# Antibody Fv substitutions against an Rrf2 family transcriptional regulator

An arginine on one helix of the target, a bacterial Rrf2 family transcriptional regulator, stood at the centre of the site, where both chains of an antibody Fv converged on it. Every effect described here was scored from a predicted structure, and neither structures nor outcomes were checked by experiment.

Target sequence: MLRISDAASIGMHAMIYMAAWPGRLLATAEVAEALHVSEAHLSKVLQRLHRVGLVEAVRGPKGGFRLTVAPEECTLLRVFESIEGPLVESTCLLGLPKCDASDCCFGGVLAQVNRIVHEHLASTRLSDVSRIFGRVTGEKR

Starting Fv: VH: EVQLVESGGGLVKPGGSLRLSCAASGYNFGSQLFHWVRQAPGKGLEWIGYINVYSGKTHYNEKFKTRFTISVDKAKNSAYLQMNSLRAEDTAVYYCTRFFYTPDAHFYWGQGTLVTVSS VL: DIQMTQSPSSLSASVGDRVTITCRASEDIDDELAWYQQKPGKVPKLLIYDADELVTGVPSRFSGTGSGTDYTLTISSLQPEDVATYFCQQLGSNTYTFGQGTKLEIK

Computed backbone of the complex, before any changes:
Amino acid sequence: MLRISDAASIGMHAMIYMAAWPGRLLATAEVAEALHVSEAHLSKVLQRLHRVGLVEAVRGPKGGFRLTVAPEECTLLRVFESIEGPLVESTCLLGLPKCDASDCCFGGVLAQVNRIVHEHLASTRLSDVSRIFGRVTGEKR
Amino acid sequence: EVQLVESGGGLVKPGGSLRLSCAASGYNFGSQLFHWVRQAPGKGLEWIGYINVYSGKTHYNEKFKTRFTISVDKAKNSAYLQMNSLRAEDTAVYYCTRFFYTPDAHFYWGQGTLVTVSS
Amino acid sequence: DIQMTQSPSSLSASVGDRVTITCRASEDIDDELAWYQQKPGKVPKLLIYDADELVTGVPSRFSGTGSGTDYTLTISSLQPEDVATYFCQQLGSNTYTFGQGTKLEIK
């Protein structure tokens, strides 16, 4: 089964949330509440995104984070790979080091799943999905 | 492989100007910042500034803000450091760097380009 | 800019000694600190990031601790190959300033 780390999952969801409010400086506490994650964990993820240049940080009591990228130009794959590195495809559910995919008992289904996930992440931009947080969060009634 | 190659260093007289280039090649997933760092002979590291490739935004060490300008050319996957009003104290090796998380957290460094400011 | 004050500026120690180097930030950097080793004639090598995360391949005698504004690099048992200049760098703002460096020598 594909594994997406907590850091990658939180990072992707944070970027999607922030894409609903382009240009707005968002406090870590606000984003943590919206995503139902701890501020400490989110803060670490946001600093990683800052170091790779996907967000900018502003320190101080009125500080926070905002996107540095246009949501229309940033794919989910770019966010994922900024956190995890390249999407690693496994051809063996058991993780065997020399599993021959041509003789796999799963008939290559892992490779197909990995290709589908990769294609989706590569073709999906932040702007394509950010409206989910705009409606779900209920920021303005 | 990720490679960063600095160029444009050389000898320049005080008061002169010089433009350094940093060409990036290889797989650069995840990194959008070009940093410039320098090291004078026998001295410590000084962070000069960075540019964000996507936004064009720059941030500078206050020490260099009035004389140095960082720019980027996305089509060439290159960053530039324009240095004006050069002084003897600007003699240093100049590096560009980029940060990646793969395979582990890492700042990639070029080999540097030497700038000598002397009459 | 966040100022990074590194101490001591130089240090002599014997092989096998426990060595500590400190960095203090002018404001809270929330563990966003890196430690580098630079040997003569070489580019800097990252040892530790996020204050306490050891880079793969760096010997386990190196460790980082600290929080807020105060951070420490420790070498638990100094080896001859650890002769170098060590730098801290803050990573927690839009400026990425270095400490002034600590030159480590063997007695």

Residues are numbered sequentially along each chain, with no antibody numbering scheme. In the starting model that arginine, target R51, formed salt bridges with VL E32 and D50, lay against VH F99 and VL L91, and hydrogen-bonded to VH Y101. CDR-H1 ran along target V52 and G53, CDR-H2 reached target E56, T68 and V69, and CDR-L3 met target H50, A57 and R59. Each round was built on and compared with the reference, meaning the best design up to that point.

## CDR-H2, CDR-H3 and CDR-L3 around the central helix

Round 1 introduced VH S55H in CDR-H2, and the prediction was essentially unchanged. The serine had only grazed target T68, whereas the larger histidine rested against it. Elsewhere, VL N94 lost its hydrogen bond to the backbone of target A57. The added contact at this edge of the site brought no net benefit, and the starting design remained the reference.

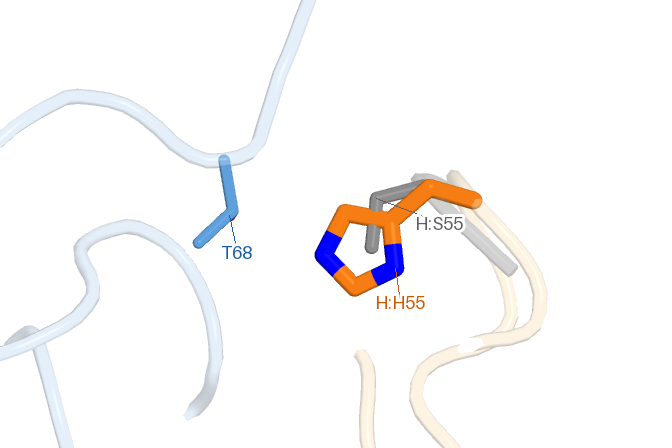
VH S55H beside target T68, with the old side chain in gray, the new one in orange and target residues in blue. Throughout, dashed lines are the polar contacts of just the one model drawn; only those that persist from model to model count as bonds in the text.

In round 2, VH Y101K in CDR-H3 came out far behind in the prediction. The tyrosine had lain against target R48 and V52 and hydrogen-bonded to R51. With lysine, the complex could not be modelled with confidence, so no new contacts could be assigned. A plausible cause was repulsion from a positive charge placed next to the target's arginines. The substitution was discarded.

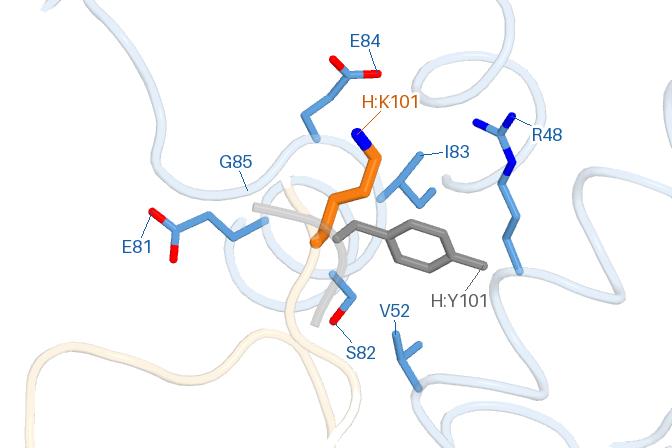
VH Y101K with target R48, V52 and the stretch from E81 to G85.

VH Y101G, in round 3, was level with the reference by the score. Glycine gave up the ring contacts and the bond to target R51, but its backbone hydrogen-bonded to target R48, and VH F99 gained contact with target V52. The aromatic ring therefore appeared dispensable, which suggested that the previous result owed more to the arrival of lysine than to the loss of tyrosine. Y101 was retained.

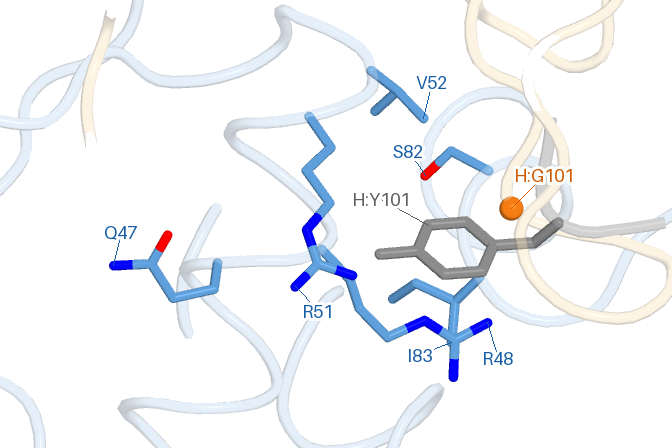
VH Y101G with target Q47, R48, R51, V52, S82 and I83.

Round 4 tested VL G92D in CDR-L3, with no appreciable predicted effect. The glycine backbone had hydrogen-bonded to target R59, while the aspartate made only marginal contact with it. An acid near an arginine might be expected to pair with it, but no salt bridge formed in the model, and the reference was unchanged.

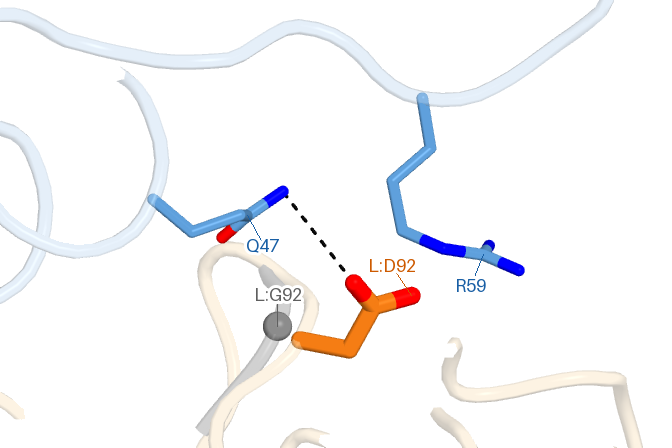
VL G92D with target Q47 and R59.

## The end of the helix and the adjoining loop

In round 5, VH Q32L in CDR-H1 was predicted to strengthen binding. The glutamine had made a main-chain hydrogen bond with target V52 and rested on G53. Leucine preserved both interactions and also reached target L54. The gain probably arose because a branched hydrocarbon suited this nonpolar patch better than an amide, which gives up favorable contact with water when buried. This variant became the reference.

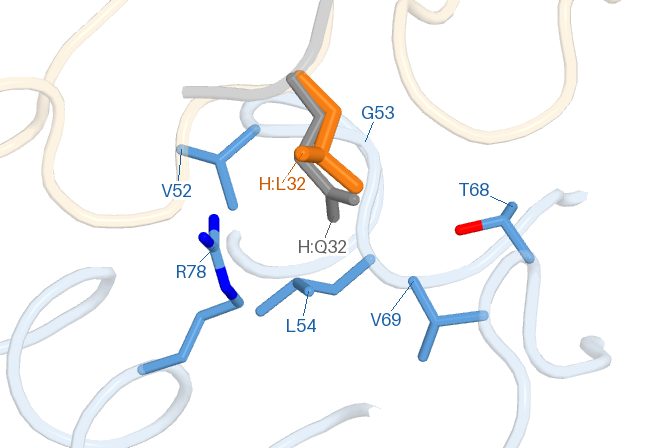
VH Q32L with target V52, G53, L54, T68, V69 and R78.

The predicted effect of VH F99Y, the CDR-H3 substitution of round 6, was positive. Phenylalanine had lain against target R51; tyrosine kept that contact, added a hydrogen bond to R51 and also met V52. Nearby, VH L33 gained contact with target V52, although the VL G92 backbone lost its bond to target R59. An aromatic ring with a hydroxyl can offer an arginine both a flat surface and a polar partner, which may explain the result. Y99 was carried forward with L32.

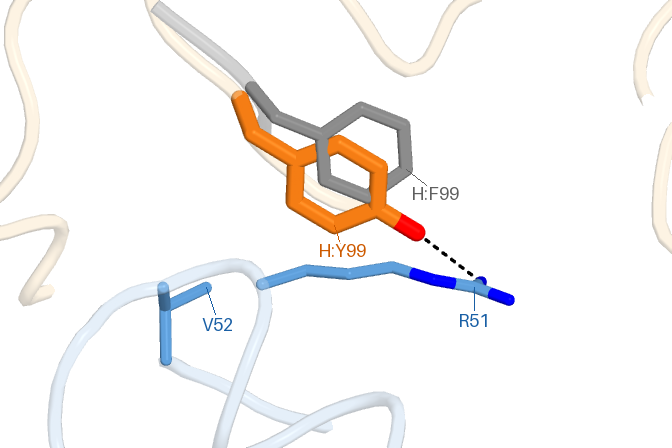
VH F99Y with target R51 and V52.

## The rim near target T68, R59 and R78

Round 7 combined VH S55N + VL G92H, in CDR-H2 and CDR-L3, and the pair was superior by the score. VH position 55 went from no consistent contact to a faint one with target T68, and VL position 92 merely brushed target R59 both before and after. The clearer changes lay elsewhere. VH Y101 gained contact with target I83 and a main-chain hydrogen bond with G85, and VL Y96 settled against target R51, while VH Y54 lost a contact with target E73.

The substituted residues' own contacts did not explain the gain, which may have reflected a small shift in how the Fv sat. Neither substitution could be credited alone, and both entered the reference.

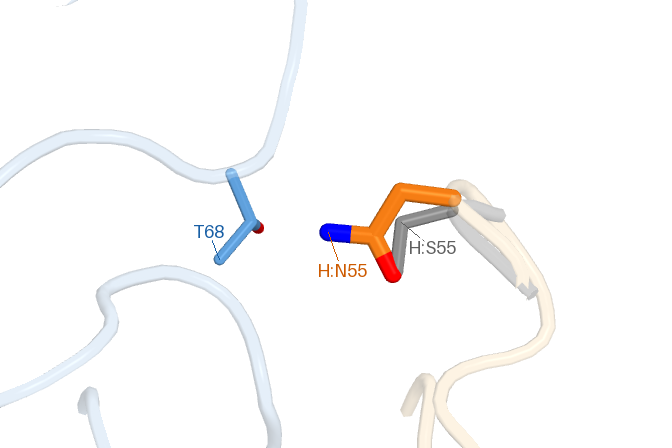
VH S55N with target T68.

VH G30L + VL S93H, in CDR-H1 and CDR-L3, produced neither a predicted gain nor a loss in round 8. Leucine kept the glycine's backbone hydrogen bond to target R78. The VL serine had touched and hydrogen-bonded to target R59; histidine instead lay against A57 and R59 and bonded to target H50 through its backbone.

CDR-H1 also rearranged its contacts. VH S31 gained hydrogen bonds to the backbone of target R51 and V52 and rested on V52, but VH L32 left target L54, VH L33 left target V52, and VH F29 lost its main-chain bond with target S82. These exchanges apparently cancelled, and the pair was not adopted.

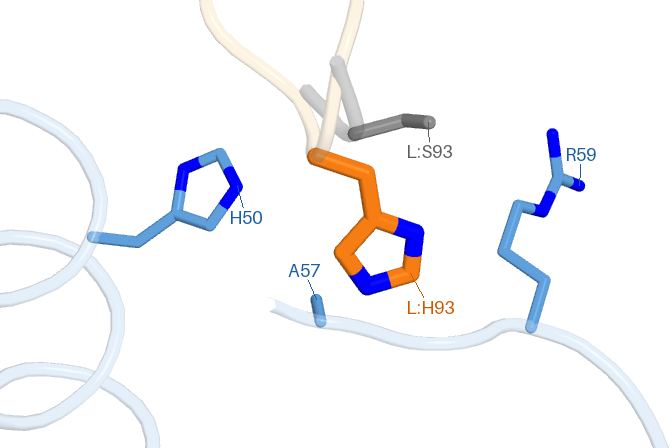
VL S93H with target H50, A57 and R59.

Round 9, VH S31T in CDR-H1, left the prediction about where it was. Serine had been in loose contact with target V52 and R78, and threonine only skimmed V52, so its extra methyl group found little to bury. The salt bridge between VL E27 and target R59 also disappeared, without evident cost. The reference kept S31.

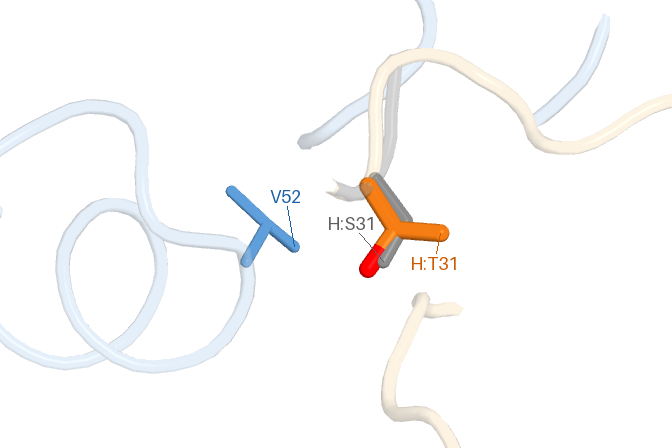
VH S31T with target V52.

## CDR-H1 against target V52 and G53

Round 10 brought VH L33E and a large predicted loss. The leucine had been seated against target R51, V52 and G53, and the glutamate variant yielded no reliable model of the complex. Despite the nearby arginine, this position seemed to need nonpolar contact. A carboxylate there would probably be stripped of water against valine and backbone atoms, while R51 already had acidic partners in VL. L33 stayed in place.

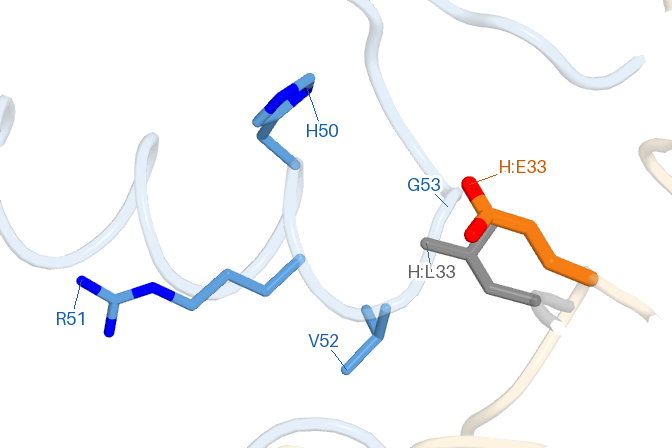
VH L33E with target H50, R51, V52 and G53.

With VH L32T, in round 11, the design came out behind in the prediction. Threonine retained the main-chain bond with target V52 and added hydrogen bonds to the backbone of V52 and G53, but lacked the leucine's close fit against G53 and L54. VH L33 lost contact with target V52 as VH S31 gained it, and VH Y54 traded its hydrogen bonds to target A70 and E73 for one to R78.

Both polar residues examined here, glutamine and threonine, thus trailed leucine. Nonpolar contact extending to target L54 appeared to be worth more than extra hydrogen bonds, and the reference kept L32.

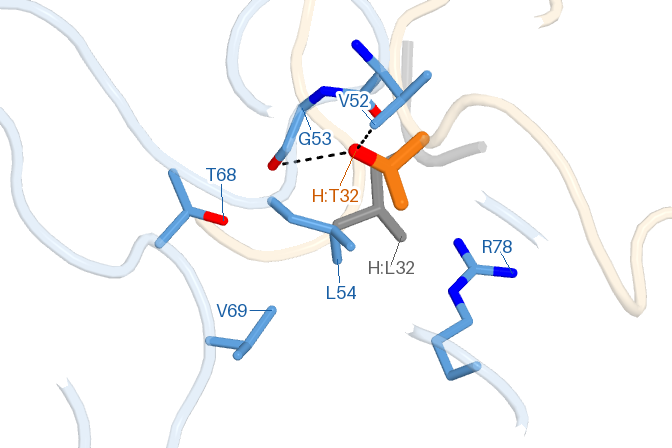
VH L32T with target V52, G53, L54, T68, V69 and R78.

## CDR-H3 and the VL loops facing the basic residues

In round 12, VH F100M + VL S93N, in CDR-H3 and CDR-L3, had a neutral predicted effect. The phenylalanine had scarcely reached target V52, and methionine made no lasting contact. Asparagine stayed against target R59 but lacked the serine's hydrogen bond. Neither the ring nor that bond seemed critical, although opposing effects could not be excluded. The pair was set aside.

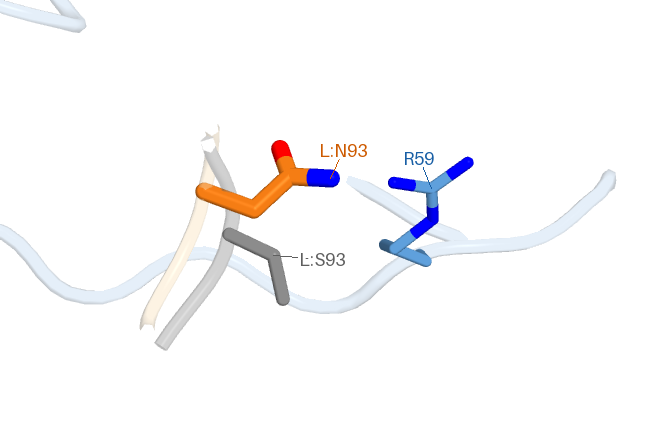
VL S93N with target R59.

Round 13 applied VH Y101G to the current reference, and the two were comparable by the score. In this background the tyrosine had contacted target R48 and I83, hydrogen-bonded to R51 and made a main-chain bond with G85. Glycine replaced these with a backbone bond to R48, while VH Y99 gained contact with target V52 and VH T102 with target G85. As in round 3, neighboring residues appeared to compensate, and Y101 remained.

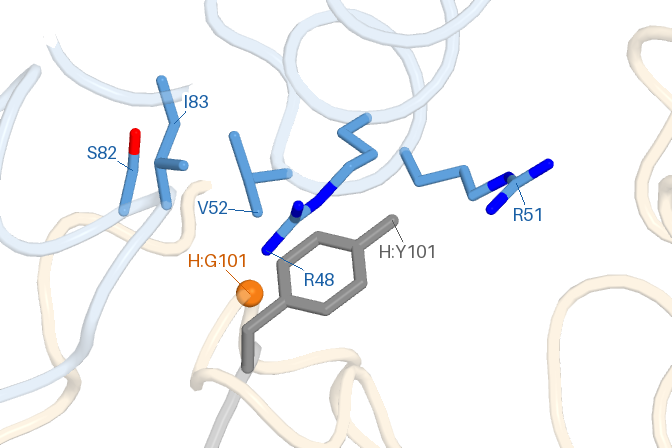
VH Y101G with target R48, R51, V52, S82 and I83.

VL H92A made little difference to the prediction in round 14. Histidine had been at the fringe of target R59, and alanine restored a backbone hydrogen bond to it. VL E32 gained a salt bridge with target K44 and VH Y99 met target V52, while VH Y101 lost its bond to target R51. The histidine side chain thus seemed unnecessary for maintaining the round 7 gain, though this did not establish VH N55 as its cause. H92 was kept.

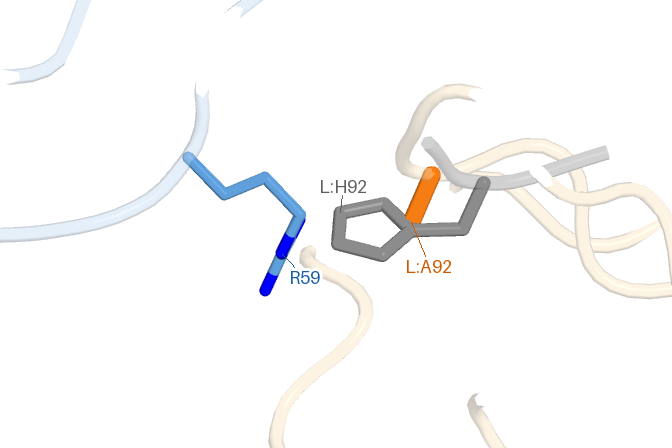
VL H92A with target R59.

Round 15 placed VL D31V in CDR-L1, and predicted binding was about the same. The aspartate had only a glancing contact with target K44, and valine had no stable partner. VH Y99 gained contact with target V52, while the bonds from VH F29 to target S82 and from VH Y101 to target R51 were lost. The acid was probably too loosely engaged to matter, and the reference stood.

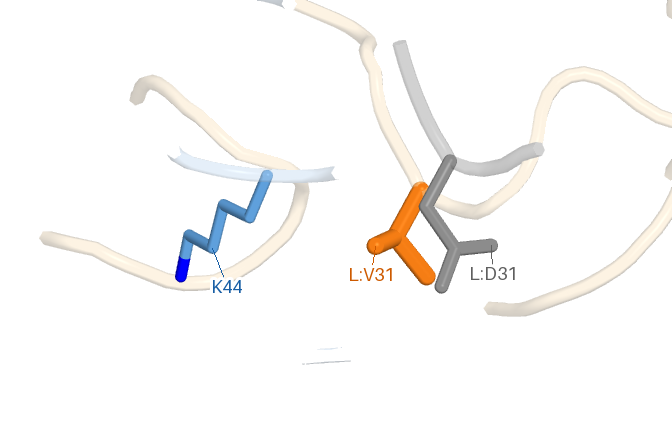
VL D31V with target K44.

## The assembled interface

The best design overall was the round 7 variant, carrying VH Q32L + S55N + F99Y and VL G92H. It was far superior to the starting design by the score, and its interface was predicted with confidence.

Final Fv: VH: EVQLVESGGGLVKPGGSLRLSCAASGYNFGSLLFHWVRQAPGKGLEWIGYINVYNGKTHYNEKFKTRFTISVDKAKNSAYLQMNSLRAEDTAVYYCTRYFYTPDAHFYWGQGTLVTVSS VL: DIQMTQSPSSLSASVGDRVTITCRASEDIDDELAWYQQKPGKVPKLLIYDADELVTGVPSRFSGTGSGTDYTLTISSLQPEDVATYFCQQLHSNTYTFGQGTKLEIK

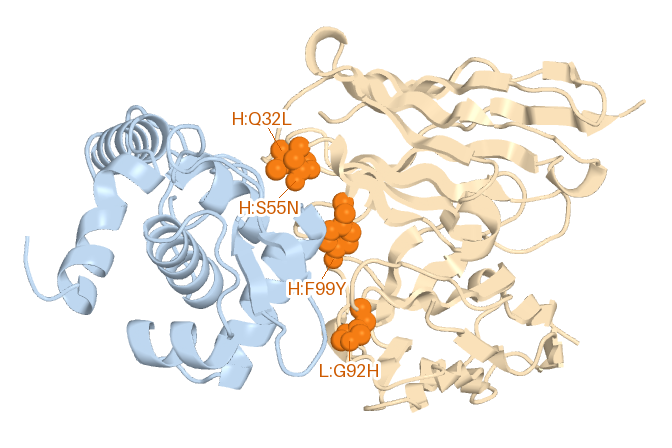
The whole final complex, with the target in pale blue, the Fv in pale orange and side chains that differ from the start as orange spheres.

The predictions favored an interface built around target R51 and the adjoining V52, G53 and L54. Leucines at VH 32 and 33 suited that nonpolar stretch. At VH 99, tyrosine was preferred to phenylalanine, although its hydrogen bond to R51 did not persist in the final model. The acidic VL E32 and D50, together with VL L91 and Y96, completed the enclosure of R51, and VH N52, Y54 and K57 engaged target G53, T68 to A70, E73 and E56. None of these supporting residues was substituted, so their importance was inferred from contacts alone.

Rim positions VH 30, 31, 55 and 100 and VL 31, 92 and 93 tolerated the replacements tried, and VH 101 accepted glycine as well as tyrosine. The predictions disfavored a positive charge at VH 101 beside the target's arginines, an acid at VH 33, and a polar side chain in place of leucine at VH 32, even one that added hydrogen bonds.